Student: The target is an arrestin-like N-terminal domain-containing protein, with this sequence, possibly just one domain: MLSEIRLIEVSTSNIHFKHTPLKSGTNRGNFEAEIGEITVEAGKKLKSDEALSIIEITASPKVVGLSTTSDGAIHETFNLQFGLRLVFTYPDSIDLTPELLDENRWFFEYNVKIFFKTQCEQILKPTTIKNIELPFG

The starting minibinder is: MSLEEVLRMVVEFIEIFEEEIGNEKFASLLEDKLFDLFYNYEGEEELSEEKILEIFEEAIREVFEEEGIAEEFAEIYIKEVKKVARRVLRRLRQ

This is the structural model for those sequences.
């Protein structure tokens, strides 16, 4: 089935961003990231082409920047949360059973991880928060 | 980097990549392809970072073709794989 899958949309929504930098100006810190629950909905026909059906994947990921103050306390330097939505198409002739979807779940989840990183980088690009190397998982 | 150093880098890269992709079979296929391409490399005795990343790109494309994964996703994977590989290379050069 993966030979016939196409990605037609990657979008973000409900962006919430709070940036609270440390006054001392040193940007040494860690990032904590989580994708959260991934919701998969499949089987609806694509309105523009009824020969195709869609797989819609949504998640509400979060990234938190953390720094240690001079007295050892942990300070949250930024908090970014947003909705992430990916839409794939597949031929309507394919019977997308739960078993087939589960067998290929790794593929869809890895795309979510990749685009989570990409969208984070794009959202943070105009800020002073630079060179984010987000881990997966 | 020498061939020995590159092969060690591949092992470390695959450990990271397998966990991230969540697919042991795909990671193993990529590892086998990377070893094959590096062992058969007949160029300079030391490999530049640029050449190492080119071989990573070639490996991804070959695995995609062999596994029948739609080609449009190869570019997405190649971009991510190169990021991870650069991170591993930077760490090993320190």
């Amino acid at each position: 089935m993966l030979s016939e899958i196409r990605l037609i949309e990657v979008s973000t929504s409900n962006i919430h961003f709070k940036h609270t930098p440390l006054k001392s100006g040193t940007n040494r810190g860690n990032f904590e990231a989580e994708i959260g629950e991934i919701t998969v909905e499949a089987g609806k026909k694509l309105k523009s082409d009824e020969a195709l059906s869609i797989i819609e994947i949504t998640a509400s990921p979060k990234v938190v920047g953390l720094s240690t103050t001079s007295d050892g306390a942990i300070h949250e330097t930024f908090n970014l949360q947003f909705g992430l939505r990916l839409v794939f198409t597949y031929p309507d002739s394919i019977d997308l059973t739960p078993e087939l979807l589960d067998e290929n779940r790794w593929f869809f989840e890895y795309n979510v991880k990749i685009f989570f990183k990409t969208q984070c980088e794009q959202i943070l690009k105009p800020t002073t928060i630079k060179n984010i190397e987000l881990p997966f998982g | 980097m020498s061939l020995e150093e590159v092969l060690r880098m591949v092992v470390e890269f695959i450990e990271i990549f397998e966990e991230e992709i969540g697919n042991e079979k795909f990671a193993s296929l990529l590892e086998d392809k990377l070893f094959d391409l590096f062992y058969n490399y007949e160029g300079e005795e030391e490999l530049s970072e640029e050449k190492i990343l080119e071989i990573f790109e070639e490996a991804i494309r070959e695995v995609f073709e062999e596994e029948g994964i739609a080609e449009e996703f190869a570019e997405i994977y190649i971009k991510e794989v190169k990021k991870v590989a650069r991170r591993v290379l930077r760490r090993l050069r320190q």

Tutor: All structures and outcomes here are computed, not measured by experiment.

Student: Take Ile21Ala, Phe26Tyr and Ala70Asn in the binder. Ile21 touches target Trp106 and Tyr110, Phe26 touches Trp106, and Ala70 meets Leu2 and Ser3. Does this variant raise, lower or preserve predicted binding?

Tutor: It lowers it. Asn70 adds hydrogen bonds to the target backbone and Tyr26 keeps Trp106, but Ala21 no longer reaches that ring, which may outweigh the gain. The starting design remains our reference.

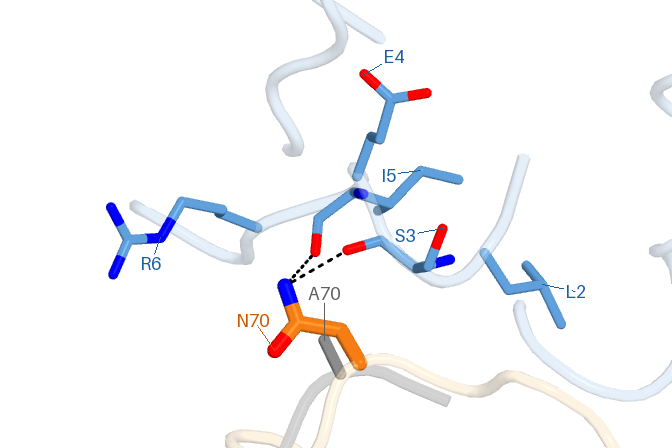
Ala70Asn beside target Leu2 through Arg6, with the old side chain gray, the new one orange and the target blue. Only one of the repeated predictions is pictured each time, with dashes for its possible hydrogen bonds; some don't hold up in repeat predictions, and the text doesn't count them.

Student: Binder Asn23 rests on target Trp106, and Lys83 forms a salt bridge with Glu121. Do Asn23Asp and Lys83Leu cost us any predicted binding?

Tutor: Yes, binding is lost. Asp23 keeps Trp106, but leucine cannot form the salt bridge, and binder Ala70 loses target Leu2 and Ser3. Either loss could matter.

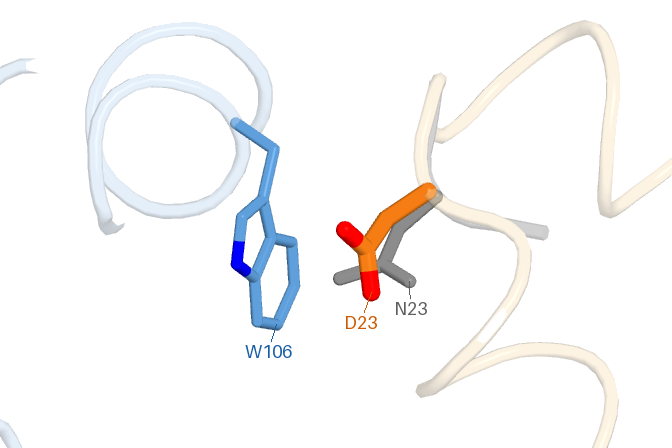
Asn23Asp beside target Trp106.

Student: Would Phe17Tyr, Asn23Gln and Ala70Gly tighten or loosen the modelled grip? The old residues touch target Tyr110, Trp106, and Leu2 with Ser3, respectively.

Tutor: Loosen it. Tyr17 adds a hydrogen bond to Tyr110 and Gln23 keeps Trp106, but Gly70 loses the backbone bond to Leu2. Glycine may leave this loop too flexible.

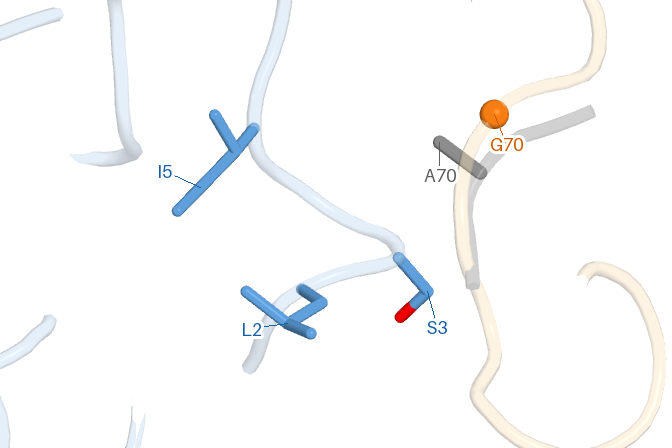
Ala70Gly with target Leu2, Ser3 and Ile5.

Student: Binder Ile21 lies against target Trp106 and Tyr110, while Phe35 has no lasting contact. What do Ile21Ala and Phe35Tyr do to predicted binding?

Tutor: They lower it sharply. Ala21 gives up Trp106, Tyr35 stays off the interface, and binder Ala70 loses its contacts. The binder seems to shift, though neither substitution can be blamed alone.

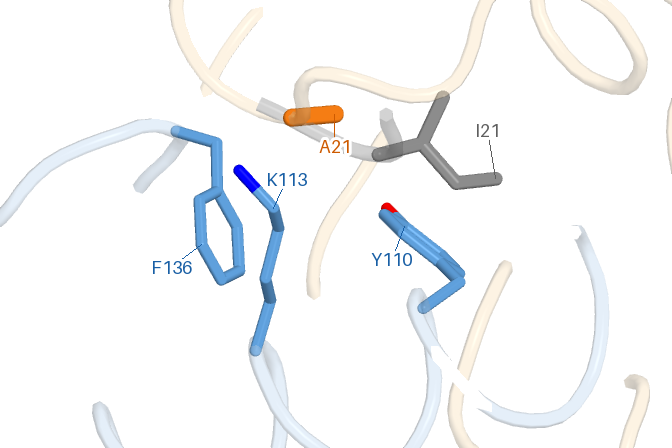
Ile21Ala near target Tyr110, Lys113 and Phe136, with the old binder overlaid on the new pose.

Student: Is there a predicted cost to Ala70Asn, Glu72Gln and Arg87Trp? Ala70 meets target Leu2 and Ser3, Glu72 pairs with Arg6 and bonds to Leu7's backbone, and Arg87 grazes Glu133 and Leu134.

Tutor: No, binding improves, and this becomes the reference. Asn70 adds a hydrogen bond to Ile5's backbone. Gln72 loses the salt bridge but keeps its bond to Leu7 and now nestles against it, while Trp87 finds no stable partner. Amides plausibly suit this exposed target backbone, although Asn70 also appeared in a losing variant.

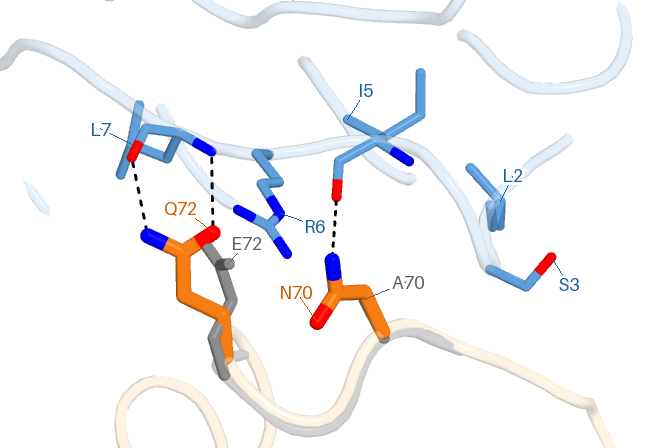
Ala70Asn and Glu72Gln along target Leu2, Ser3, Ile5, Arg6 and Leu7.

Student: Neither Glu75 nor Val84 steadily touches the target. Would Glu75Arg and Val84Gln tighten or loosen the computed grip?

Tutor: Tighten it, so both carry forward. Arg75 makes no lasting contact, but the longer Gln84 reaches target Phe136, as does binder Ile16, and binder Glu20 bonds to Gly137's backbone. Better enclosure of the target's tail may outweigh the lost contact between binder Phe17 and target Tyr110.

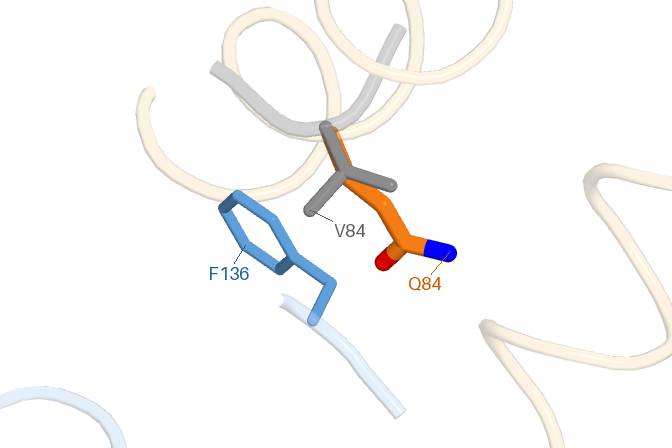
Val84Gln beside target Phe136.

Student: Binder Ile76 sits on target Ile114 and Phe115, and Lys83 pairs with Glu121 and touches Phe136. Do Ile76Val and Lys83Glu raise, lower or preserve predicted binding?

Tutor: They lower it greatly. The shorter Val76 only skims its hydrophobic partners, and Glu83 loses the salt bridge, carrying the same charge as Glu121. Both probably hurt.

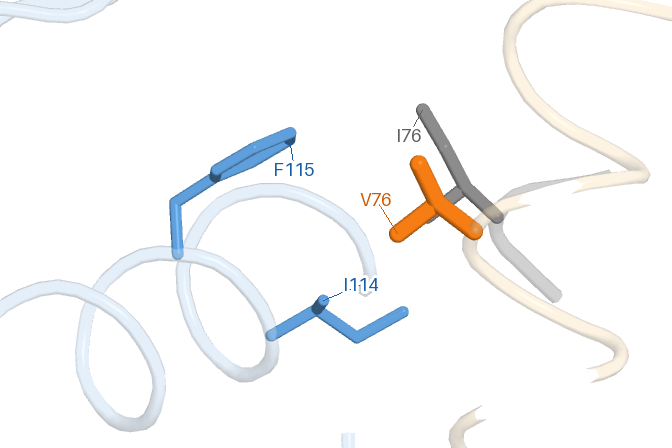
Ile76Val with target Ile114 and Phe115.

Student: Do Phe17Leu, Phe73Met and Tyr77Phe cost modelled affinity? Phe17 brushes target Tyr110. Phe73 lies among Ile5, Arg6, Leu7, Phe88, Phe107 and Asn111, while Tyr77 covers Phe107, Tyr110 and Ile114 and hydrogen-bonds to Asn111.

Tutor: Yes, affinity drops. Leu17 changes little, but Met73 retains only Phe88 and Phe107, and Phe77 keeps its packing without the hydroxyl that bonded to Asn111. The pocket around position 73 likely prefers a broad ring.

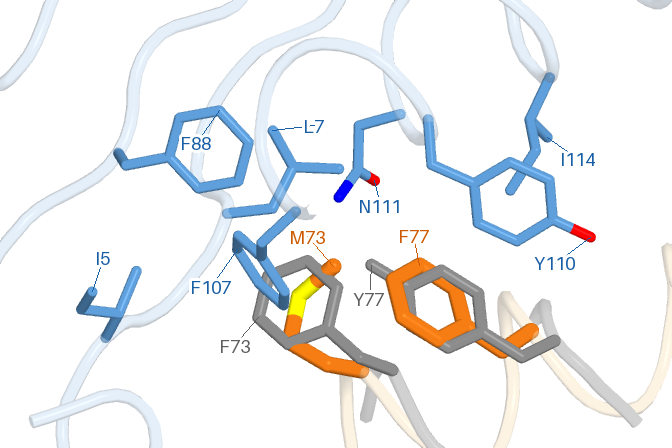
Phe73Met and Tyr77Phe among target Ile5, Leu7, Phe88, Phe107, Tyr110, Asn111 and Ile114.

Student: Binder Phe17 is just within reach of target Tyr110, and Ile69 leans on Trp106. Would Phe17Glu and Ile69Thr tighten or loosen the predicted grip?

Tutor: Loosen it considerably. Glu17 hydrogen-bonds to Tyr110, but Thr69 and binder Phe26 both lose Trp106. Polar replacements may weaken the hydrophobic cluster facing these rings.

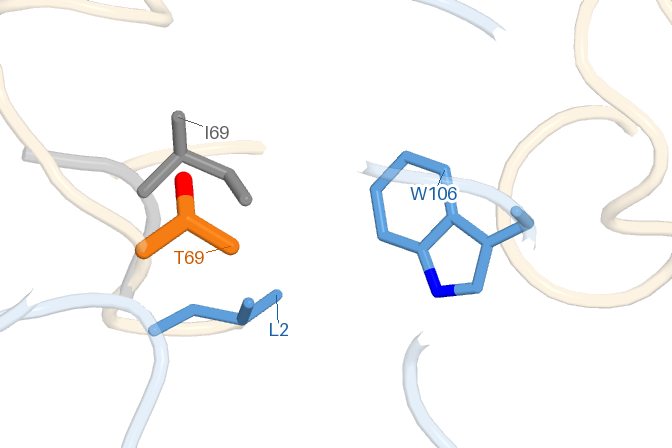
Ile69Thr with target Leu2 and Trp106.

Student: How does predicted binding respond to Ile21Met and Asn23Gln? Both old residues touch target Trp106, and Ile21 also touches Tyr110.

Tutor: It falls steeply. The new residues keep those partners, so their own contacts don't explain it. Elsewhere, binder Glu19 loses its backbone bond to target Lys113, and Ile69 moves from Trp106 to Phe107.

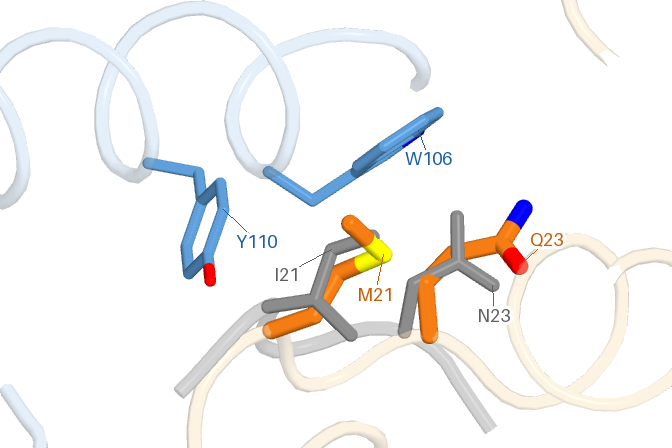
Ile21Met and Asn23Gln beside target Trp106 and Tyr110.

Student: Binder Ala27 is off the interface, Gln84 touches target Phe136, and Trp87 now covers Pro135 and Phe136. Do Ala27Val, Gln84Lys and Trp87Arg cost anything in the prediction?

Tutor: Yes, some binding. Val27 stays clear and Lys84 only grazes the tail. Arg87 bonds to Gly137's backbone but gives up the ring packing and sits near target Lys117, which probably repels it.

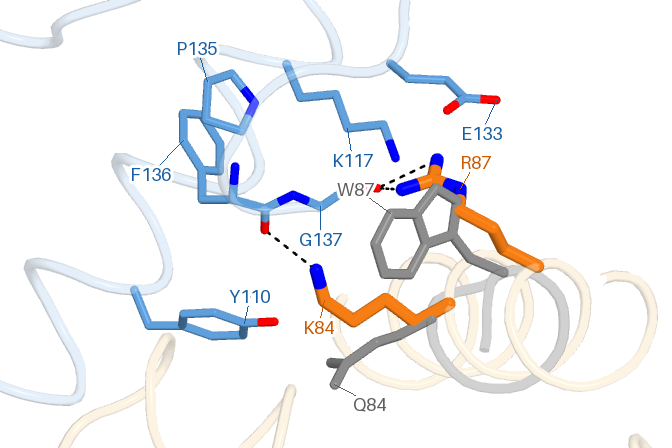
Trp87Arg and Gln84Lys near target Tyr110, Lys117, Glu133 and Pro135 through Gly137.

Student: Would Ile16Leu, Asn23Ala and Arg90Gln tighten or loosen the modelled hold? Ile16 touches target Phe136, Asn23 touches Trp106, and Arg90 currently has no steady partner.

Tutor: Loosen it. Leu16 and Ala23 keep the same partners, and Gln90 finds none. Binder Glu19 loses its bond to target Lys113, but the cause of the decline is unclear.

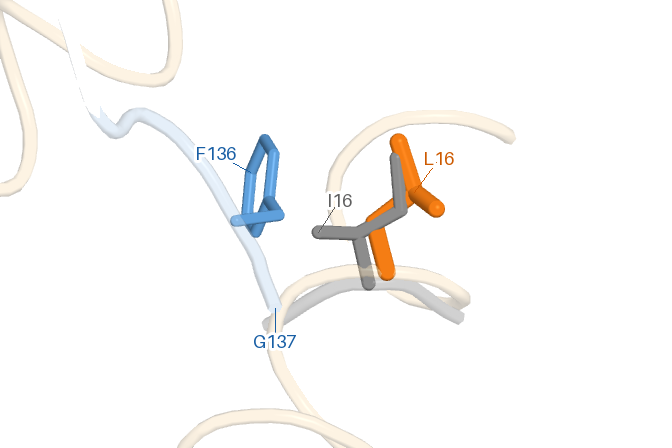
Ile16Leu near target Phe136 and Gly137.

Student: Binder Ile21 and Phe26 meet target Trp106, Ile21 also meets Tyr110, and Glu80 touches Ile114 and pairs with Lys117. Do Ile21Ala, Phe26Tyr and Glu80Asn raise, lower or preserve predicted binding?

Tutor: They raise it, giving a new reference. Asn80 keeps Ile114 and trades the salt bridge for a hydrogen bond to Tyr110. Ala21 loses Trp106, but Tyr26 keeps it and binder Tyr77 now reaches it. Ala21 and Tyr26 appeared together in a losing variant, so Asn80 or the changed background may make the difference.

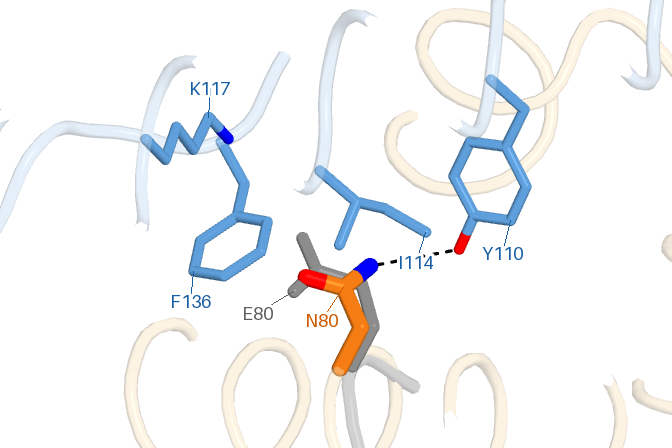
Glu80Asn among target Tyr110, Ile114, Lys117 and Phe136.

Student: Do Asn23Ser and Gln72Leu carry a predicted cost? Asn23 touches target Trp106, while Gln72 lies along Arg6 and Leu7, bonding to the latter's backbone.

Tutor: Yes, a large one. Ser23 keeps Trp106, but Leu72 loses all steady contact. Glutamate and glutamine could both bond to this target strand, whereas leucine's side chain cannot, which likely contributes.

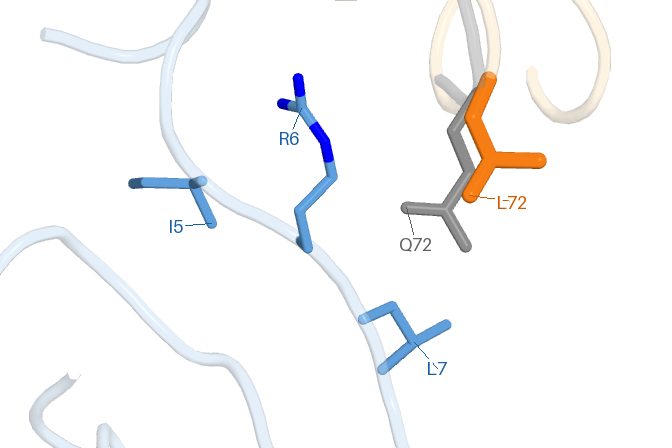
Gln72Leu beside target Ile5, Arg6 and Leu7.

Student: Binder Gly68 brushes target Ser3, Ile69 touches Phe107, and Phe73 fills its pocket. Would Gly68Ala, Ile69Leu and Phe73Ile tighten or loosen the computed grip?

Tutor: Loosen it. Ala68 makes no lasting contact and Leu69 adds Leu2, but Ile73 keeps only Phe107. Like methionine, isoleucine seems unable to fill the space the ring occupied.

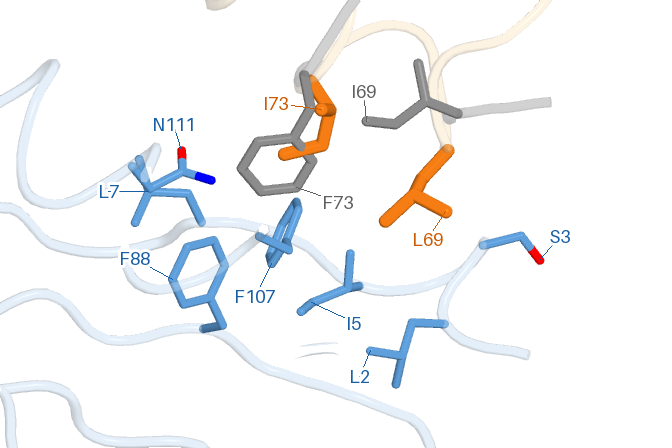
Phe73Ile and Ile69Leu with target Leu2, Ser3, Ile5, Leu7, Phe88, Phe107 and Asn111.

Student: Binder Glu19 bonds through its backbone to target Lys113 and touches Gly137, and Arg90 now pairs with Glu133. What is predicted for Glu19Phe and Arg90His?

Tutor: Much lower binding. Phe19 keeps Gly137 but loses the bond to Lys113, and His90, shorter and mostly neutral, forms no salt bridge. Both losses plausibly loosen the hold around the target's tail.

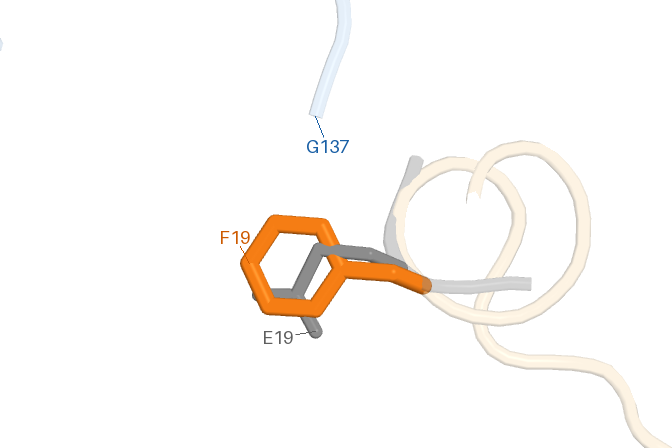
Glu19Phe beside target Gly137.

Student: Which design is best overall?

Tutor: The one carrying Ile21Ala, Phe26Tyr, Ala70Asn, Glu72Gln, Glu75Arg, Glu80Asn, Val84Gln and Arg87Trp. It is predicted to bind far better than the start, with a confidently modelled interface.

Its sequence is: MSLEEVLRMVVEFIEIFEEEAGNEKYASLLEDKLFDLFYNYEGEEELSEEKILEIFEEAIREVFEEEGINEQFARIYIKNVKKQARWVLRRLRQ

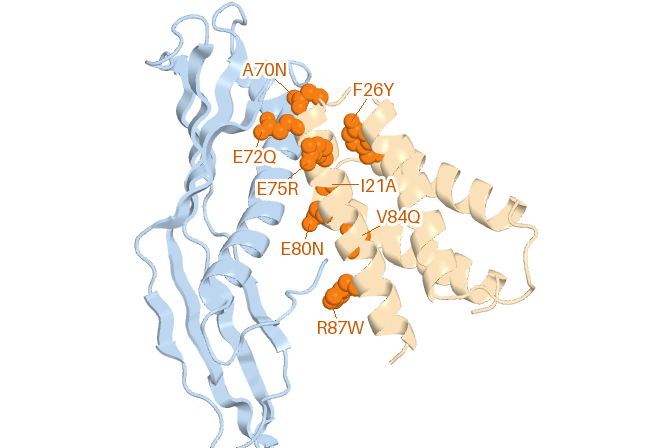
The final complex, with the target pale blue, the binder pale orange and side chains differing from the start as orange spheres.

Student: What does this target want from a binder?

Tutor: The predictions favor a hydrophobic center: binder Phe73 in the pocket by target Leu7, Phe88 and Phe107, Ile76 on Ile114 and Phe115, and Tyr77 across the Trp106 helix, bonding to Asn111. Binder Tyr26 and Ile69 add packing against that helix, and Asn80 bonds to its Tyr110.

At one edge, they favor amides at binder positions 70 and 72 that bond to the target's N-terminal backbone. At the other, binder Ile16, Gln84 and Trp87 surround target Phe136, Glu19 and Glu20 hold Lys113 through their backbones, and salt bridges join binder Glu20 to target Lys117 and binder Arg90 to target Glu133.

They argue against losing the ring at 73, shortening 76, placing glycine at 70 or leucine at 72, making 69 polar, and bringing like charges together. Since every variant combines substitutions, each preference remains an inference.